Reshaping a minibinder against a PepSY domain

An arginine on a loop, just ahead of a short helix and beside a stretch of sheet, marks this site on a PepSY domain-containing protein from Cyanophyceae. Every structure here is computed, and every effect on binding is estimated from those models rather than measured.

The target: MSNPSSPTSATSAPEVGTPVDRLSDFVGARAGQAENAIQERGYRFVKADNSSGDAVYSYWQEIDTQYCVVIRTAEGRYDSIIYNGAAGNCQP

The starting 94-residue minibinder: NEEIIEILAALLDAAKTFADDLPDEDGDAATAFYALKLAGKAALQNGQKTVTITIDRDTGKATISDENSRYPMSRRASRRFLRQLRRFLRLLRQ

Computed backbone of the complex, before any changes:
């Protein structure tokens, strides 16, 4: 099966679920305490989404690439910071 | 209206600071306070006027909501969140 992935693979968003290396040091940090640092590293808060009360998902746009990043918060701490695809996945 | 926005932001910051001191066994309450702060942040960014906490008295479940989002909580998380919220509000009166 031919896949027109050359322009997509070379310049496209990381695969969904790929850890965001530039923010990996915040995994385990108390939620909200790193918010200024995340913004300083080039991420803009877009929205948050609900869970069953166990976790909150916040969506951040990586400013220089427009890629969407999702940060999971549970038990009061960030426990996952991964890419969530292209810019459209962050739009309200 | 700038004064109301400043008061809301200060209140949300104070609630988050209170939640930062919660022990790990209250982590689900800390998550709820973060959800409340995020709902307030989204409301302020989008010009929205309300953030609401709704309590279903039959199930004991609370929901934090704004015009675009809902953050439903389990009964256990709701009870712990509301207990800590009451403590926070009492501290504001000192």
């Amino acid at each position: 099966m031919s896949n027109p992935s050359s322009p997509t693979s070379a310049t496209s968003a990381p695969e969904v679920g790929t850890p965001v290396d530039r923010l990996s040091d915040f995994v385990g940090a108390r939620a909200g305490q790193a918010e200024n640092a995340i913004q300083e590293r080039g991420y803009r808060f877009v929205k948050a989404d609900n869970s069953s009360g166990d976790a909150v998902y916040s969506y951040w746009q990586e400013i220089d690439t427009q890629y969407c990043v999702v940060i999971r918060t549970a038990e009061g701490r960030y426990d996952s910071i991964i890419y969530n695809g292209a810019a459209g996945n962050c739009q309200p | 209206n700038e004064e109301i926005i400043e008061i809301l932001a200060a209140l949300l910051d104070a609630a988050k600071t209170f939640a930062d001191d919660l022990p790990d066994e209250d982590g689900d309450a800390a998550t709820a306070f973060y959800a409340l702060k995020l709902a307030g942040k989204a409301a302020l960014q989008n010009g929205q006027k309300t953030v609401t906490i709704t309590i279903d008295r039959d199930t004991g479940k609370a929901t934090i909501s704004d015009e675009n989002s809902r953050y439903p909580m389990s009964r256990r998380a709701s009870r712990r969140f509301l207990r800590q919220l009451r403590r926070f509000l009492r501290l504001l009166r000192q």

Each variant is compared with the parent, the best design up to that point.

What happens on changing Lys37 to Tyr in the binder's second helix? The lysine forms a salt bridge with target Glu35. The result is a large predicted gain, and this variant becomes the parent. The tyrosine both hydrogen-bonds to Glu35 and lies against it, while binder Lys16 picks up a salt bridge to that glutamate. The interface probably benefits from added ring contact without giving up a charge pair.

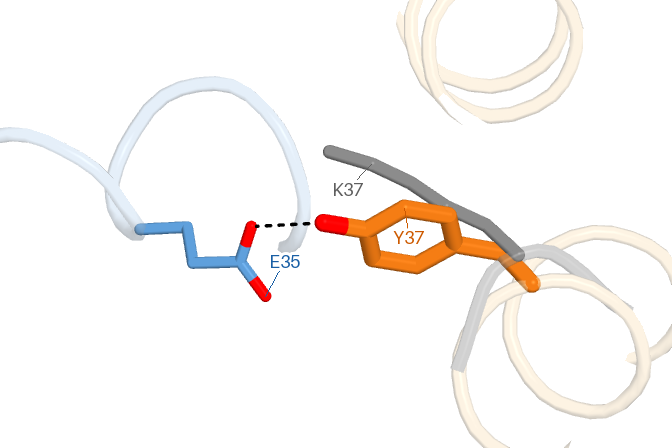
Lys37 to Tyr beside target Glu35, with the old side chain gray, the new one orange and target residues blue. Dashes in these pictures mark polar contacts in a single prediction; the text follows the consensus of the predictions, so the two can differ.

How does Lys41 to Arg fare, one turn along? The lysine rests on target Phe45. This variant is expected to be a stronger binder and takes over as parent. Arginine keeps that contact and adds a salt bridge to target Glu35 and a hydrogen bond to target Gln39, likely because its broad guanidinium group can serve several partners.

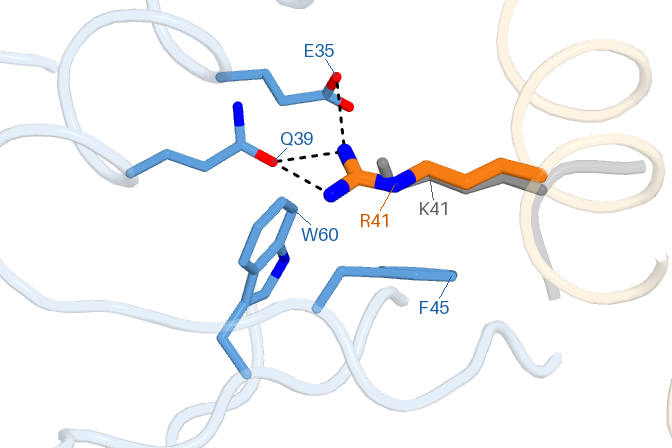
Lys41 to Arg, with target Glu35, Gln39, Phe45 and Trp60.

What about Thr63 to Val, in the binder's third strand? The threonine has no lasting contact with the target. Predicted binding is essentially unchanged, so the parent stays. Valine makes no steady contact either, which presumably explains the indifference.

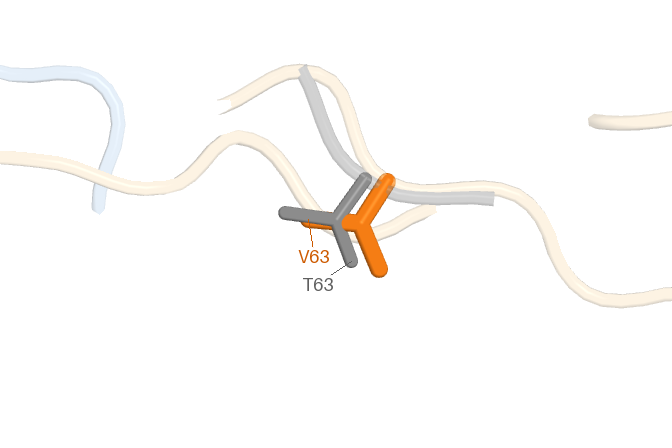
Thr63 to Val, with no target residue near enough to draw.

What comes of Ser69 to Thr, in the fourth strand? The serine sits against target Asp49. The variant scores level with the parent and is set aside. Threonine only grazes target Ala48, Asp49 and Asn50, so its extra methyl seems to find little to hold.

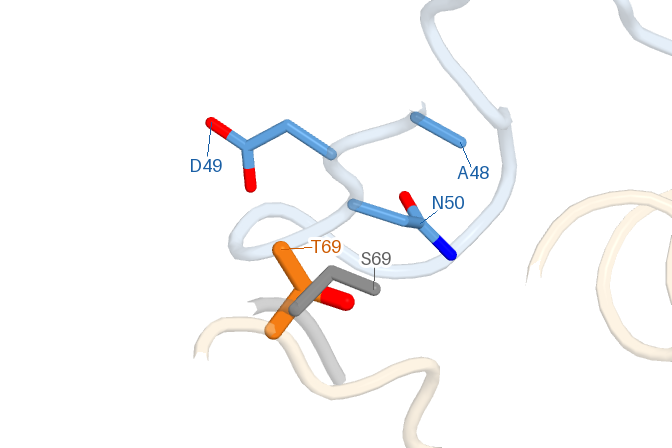
Ser69 to Thr, with target Ala48, Asp49 and Asn50.

And Phe33 to Met, in the binder's second helix? The ring makes no regular contact with the target. No real shift in binding is predicted, and the parent stands. Methionine likewise stays clear of the interface.

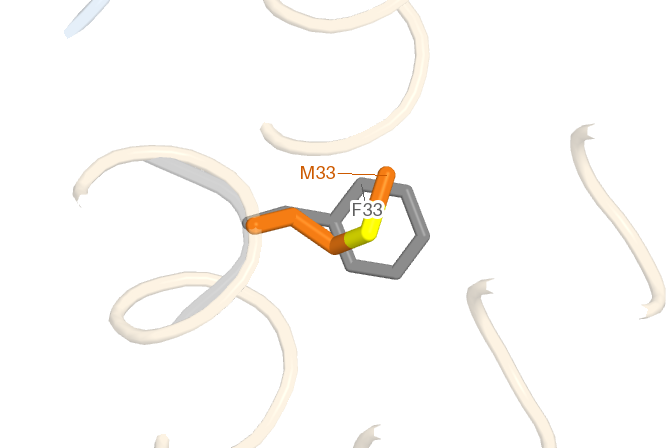
Phe33 to Met, with no target residue within drawing range.

What does Leu38 to Gln do in the same helix? The leucine nestles against target Phe45, Ala48 and Val56. The change is predicted to diminish binding and is dropped. Glutamine hydrogen-bonds to target Glu35 and still touches Phe45, but leaves Ala48 and Val56. One polar bond apparently cannot replace a good fit to this nonpolar patch.

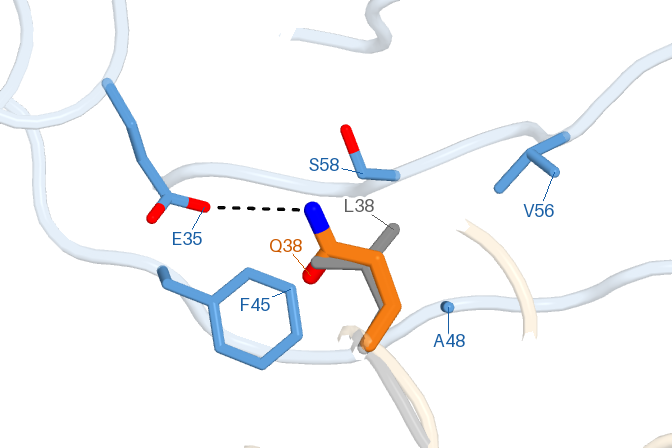
Leu38 to Gln, with target Glu35, Phe45, Ala48, Val56 and Ser58.

How does Leu38 to Met compare, starting from the same leucine contacts? It brings a predicted loss, so leucine stays. Methionine reaches target Phe45 and Ala48 but misses Val56. Taken with glutamine, this suggests that leucine's branched shape matters as well as its hydrophobicity.

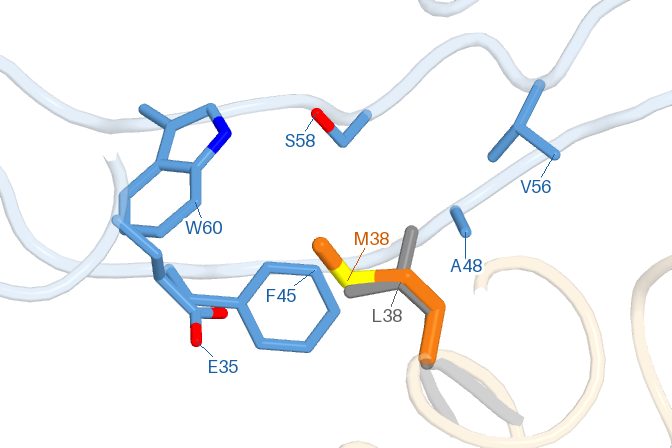
Leu38 to Met, with target Glu35, Phe45, Ala48, Val56, Ser58 and Trp60.

What follows from pairing Asp20 to Asn, in the first helix, with Tyr34 to Leu, in the second? The aspartate hydrogen-bonds to the backbone of target Gly32 and Gln33, and its own backbone bonds to target Arg30. The tyrosine touches target Ala31 and Thr73 and hydrogen-bonds to target Glu35 and Tyr78. The pair is expected to make a much weaker binder and is discarded. Asparagine keeps the Arg30 and Gln33 bonds but loses the one to Gly32, while leucine retains only Ala31. Either change, or their combination, could be responsible.

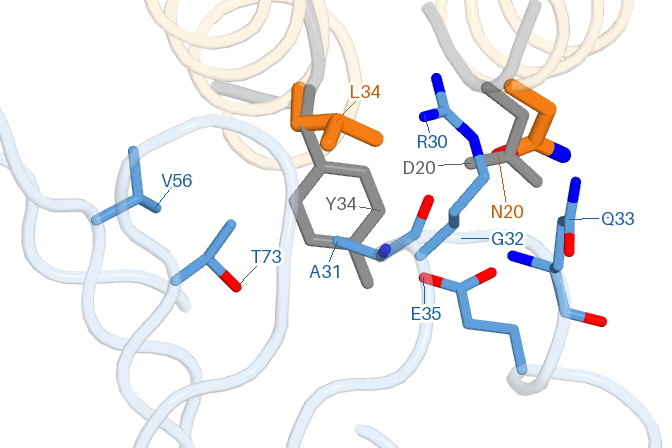
Asp20 to Asn and Tyr34 to Leu, with target Arg30, Ala31, Gly32, Gln33, Glu35, Val56 and Thr73.

Where does Arg70 to Ala lead, in the fourth strand? The arginine merely brushes target Asn50 and Ser51. Predicted binding holds about steady, and the parent is kept. A backbone hydrogen bond to Ser51 appears, but the long side chain seems dispensable.

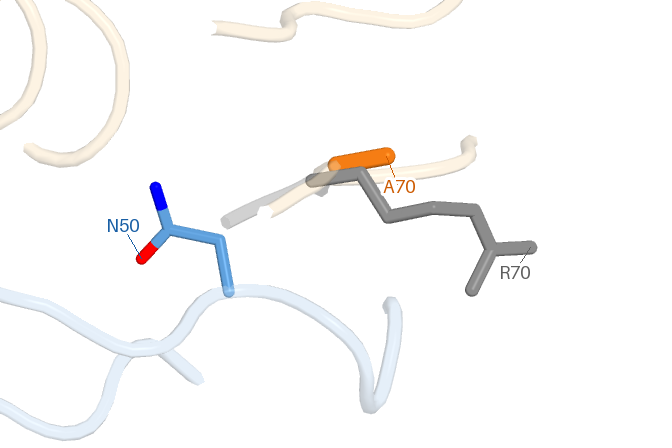
Arg70 to Ala, near target Asn50.

What about Gly27 to Asn, early in the second helix? The glycine bonds backbone to backbone with target Gly76. A large predicted loss rules this variant out. Asparagine hydrogen-bonds to target Arg30 and the backbone of target Glu75, but the Gly76 bond disappears. A side chain here probably prevents the close approach that glycine allows.

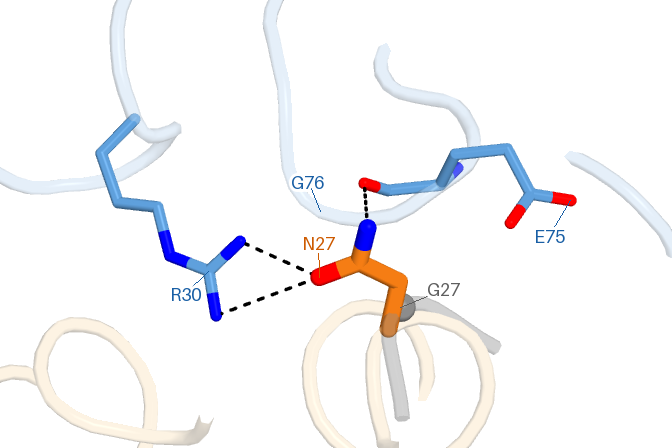
Gly27 to Asn, with target Arg30, Glu75 and Gly76.

How does Asp20 to Leu turn out? The aspartate holds the backbone of target Gly32 and Gln33 at the start of their helix. In predicted binding the variant scores below the parent, which remains. Leucine leans on target Arg30, Gly32 and Gln33 without hydrogen bonds. Exposed backbone NH groups at a helix start suit a carboxylate, and losing that cap is a plausible cost.

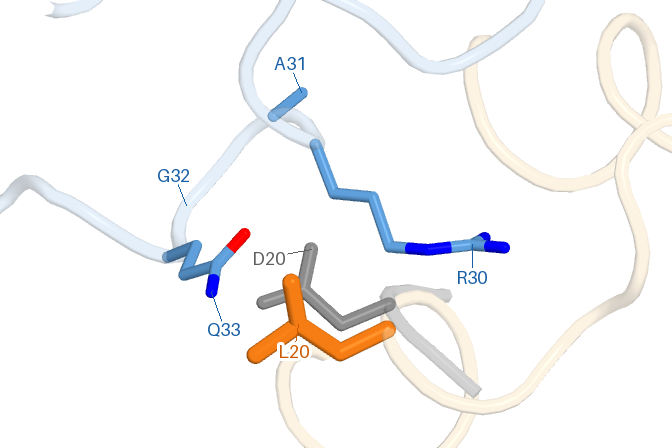
Asp20 to Leu, with target Arg30, Ala31, Gly32 and Gln33.

What is the effect of Pro23 to Glu, in the loop between the binder's helices? The proline has no steady partner on the target. The change is predicted to diminish binding sharply and is not kept. Yet glutamate forms salt bridges with target Arg30 and Arg77. Binder Asp20 loses its hold on target Gly32, hinting that the rigid proline helps position its neighbors.

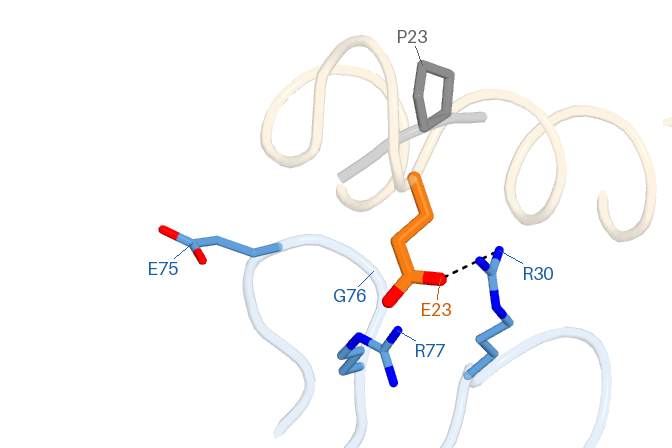
Pro23 to Glu, with target Arg30, Glu75, Gly76 and Arg77.

What happens with Asp20 to Glu and Arg41 to Glu together? The aspartate caps the target helix, and the arginine engages target Glu35, Gln39 and Phe45. The variant scores far below the parent in predicted binding and is abandoned. Binder Glu20 hardly reaches its former partners, and binder Glu41 keeps only Phe45. The longer acid may fit the cap poorly, and Glu41 may repel Glu35, but their effects cannot be separated.

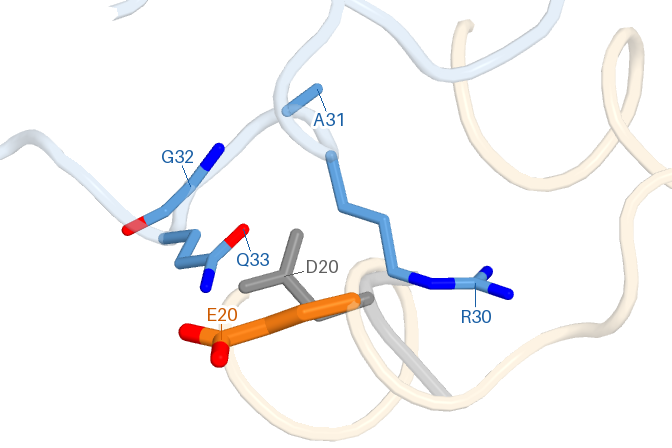
Asp20 to Glu, with target Arg30, Ala31, Gly32 and Gln33.

How about Leu8 to Glu, near the binder's N-terminus, combined with Phe33 to Met? Neither original residue touches the target consistently. The pair is predicted to boost binding and becomes the parent. Neither new side chain has a steady contact, and small shifts elsewhere do not explain the gain. Since Met33 alone was neutral, Glu8 probably contributes indirectly, by itself or with the methionine.

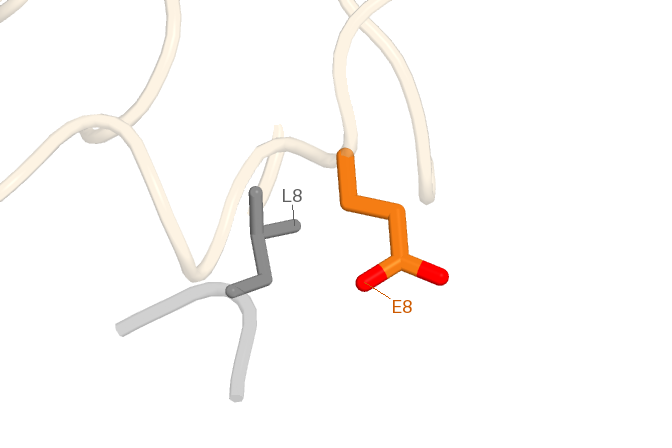
Leu8 to Glu, with the old binder overlaid on the new pose and no target residue near enough to draw.

What does Lys16 to Glu do in the first helix? The lysine lies on target Gly32, pairs with target Glu35 and hydrogen-bonds to target Asn36. The predicted loss is large, so lysine stays. Glutamate keeps a bond to Asn36 and touches target Gln33, but the salt bridge is gone, as are binder Asp20's capping bonds. Repulsion from Glu35 likely unsettles this region.

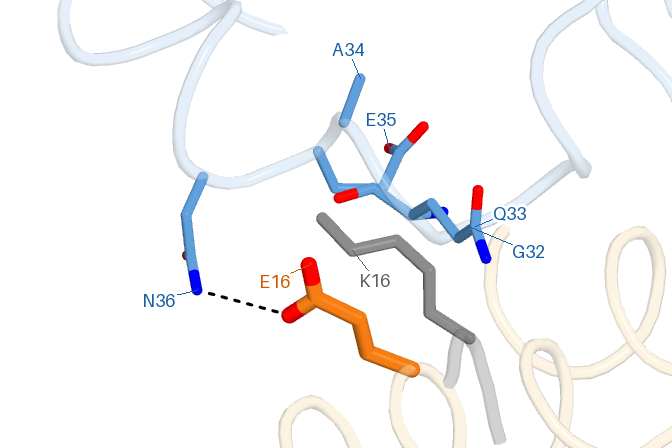
Lys16 to Glu, with the old binder overlaid on the new pose, beside target Gly32, Gln33, Ala34, Glu35 and Asn36.

What comes of Tyr34 to Met? The tyrosine contacts target Ala31 and Thr73 and hydrogen-bonds to target Glu35 and Tyr78. Predicted binding is about the same, and the parent is retained. Methionine touches only target Ala31 and Gly32, so the tyrosine's hydrogen bonds appear less important than they look.

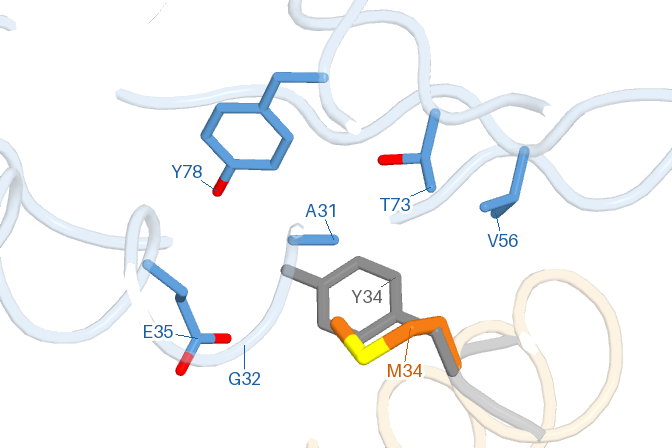
Tyr34 to Met, with target Ala31, Gly32, Glu35, Val56, Thr73 and Tyr78.

The best design carries Leu8 to Glu, Phe33 to Met, Lys37 to Tyr and Lys41 to Arg, and is expected to be a much stronger binder than the start.

Its sequence: NEEIIEIEAALLDAAKTFADDLPDEDGDAATAMYALYLAGRAALQNGQKTVTITIDRDTGKATISDENSRYPMSRRASRRFLRQLRRFLRLLRQ

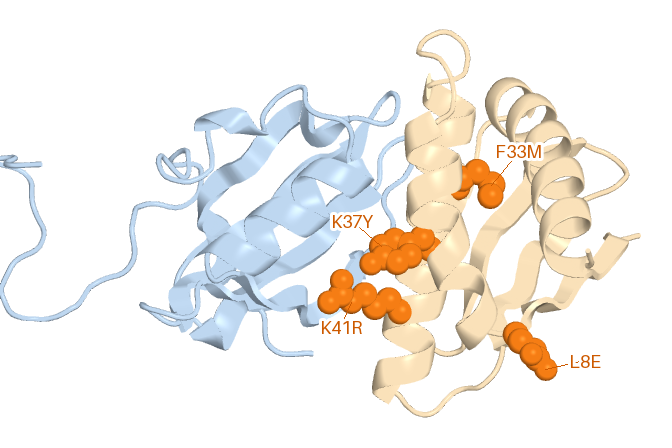
The final complex, with the target pale blue, the binder pale orange and side chains that differ from the start as orange spheres.

What, then, does this target want? The predictions favor surrounding target Glu35 with positive charges and hydrogen-bond donors: binder Lys16, Tyr37 and Arg41. They favor a short acid at binder position 20 to cap the target helix, glycine at 27 against target Gly76, and leucine at 38 on the nonpolar patch around target Phe45. Binder Pro23 is best kept, next to Asp24, which pairs with target Arg30 and Arg77 throughout the comparison of start and finish. Position 34 accepts tyrosine or methionine, and positions 63, 69 and 70 tolerate the changes tried. The models argue against acids facing Glu35, added bulk at 27, and trading a close fit or a rigid loop for extra polar contacts.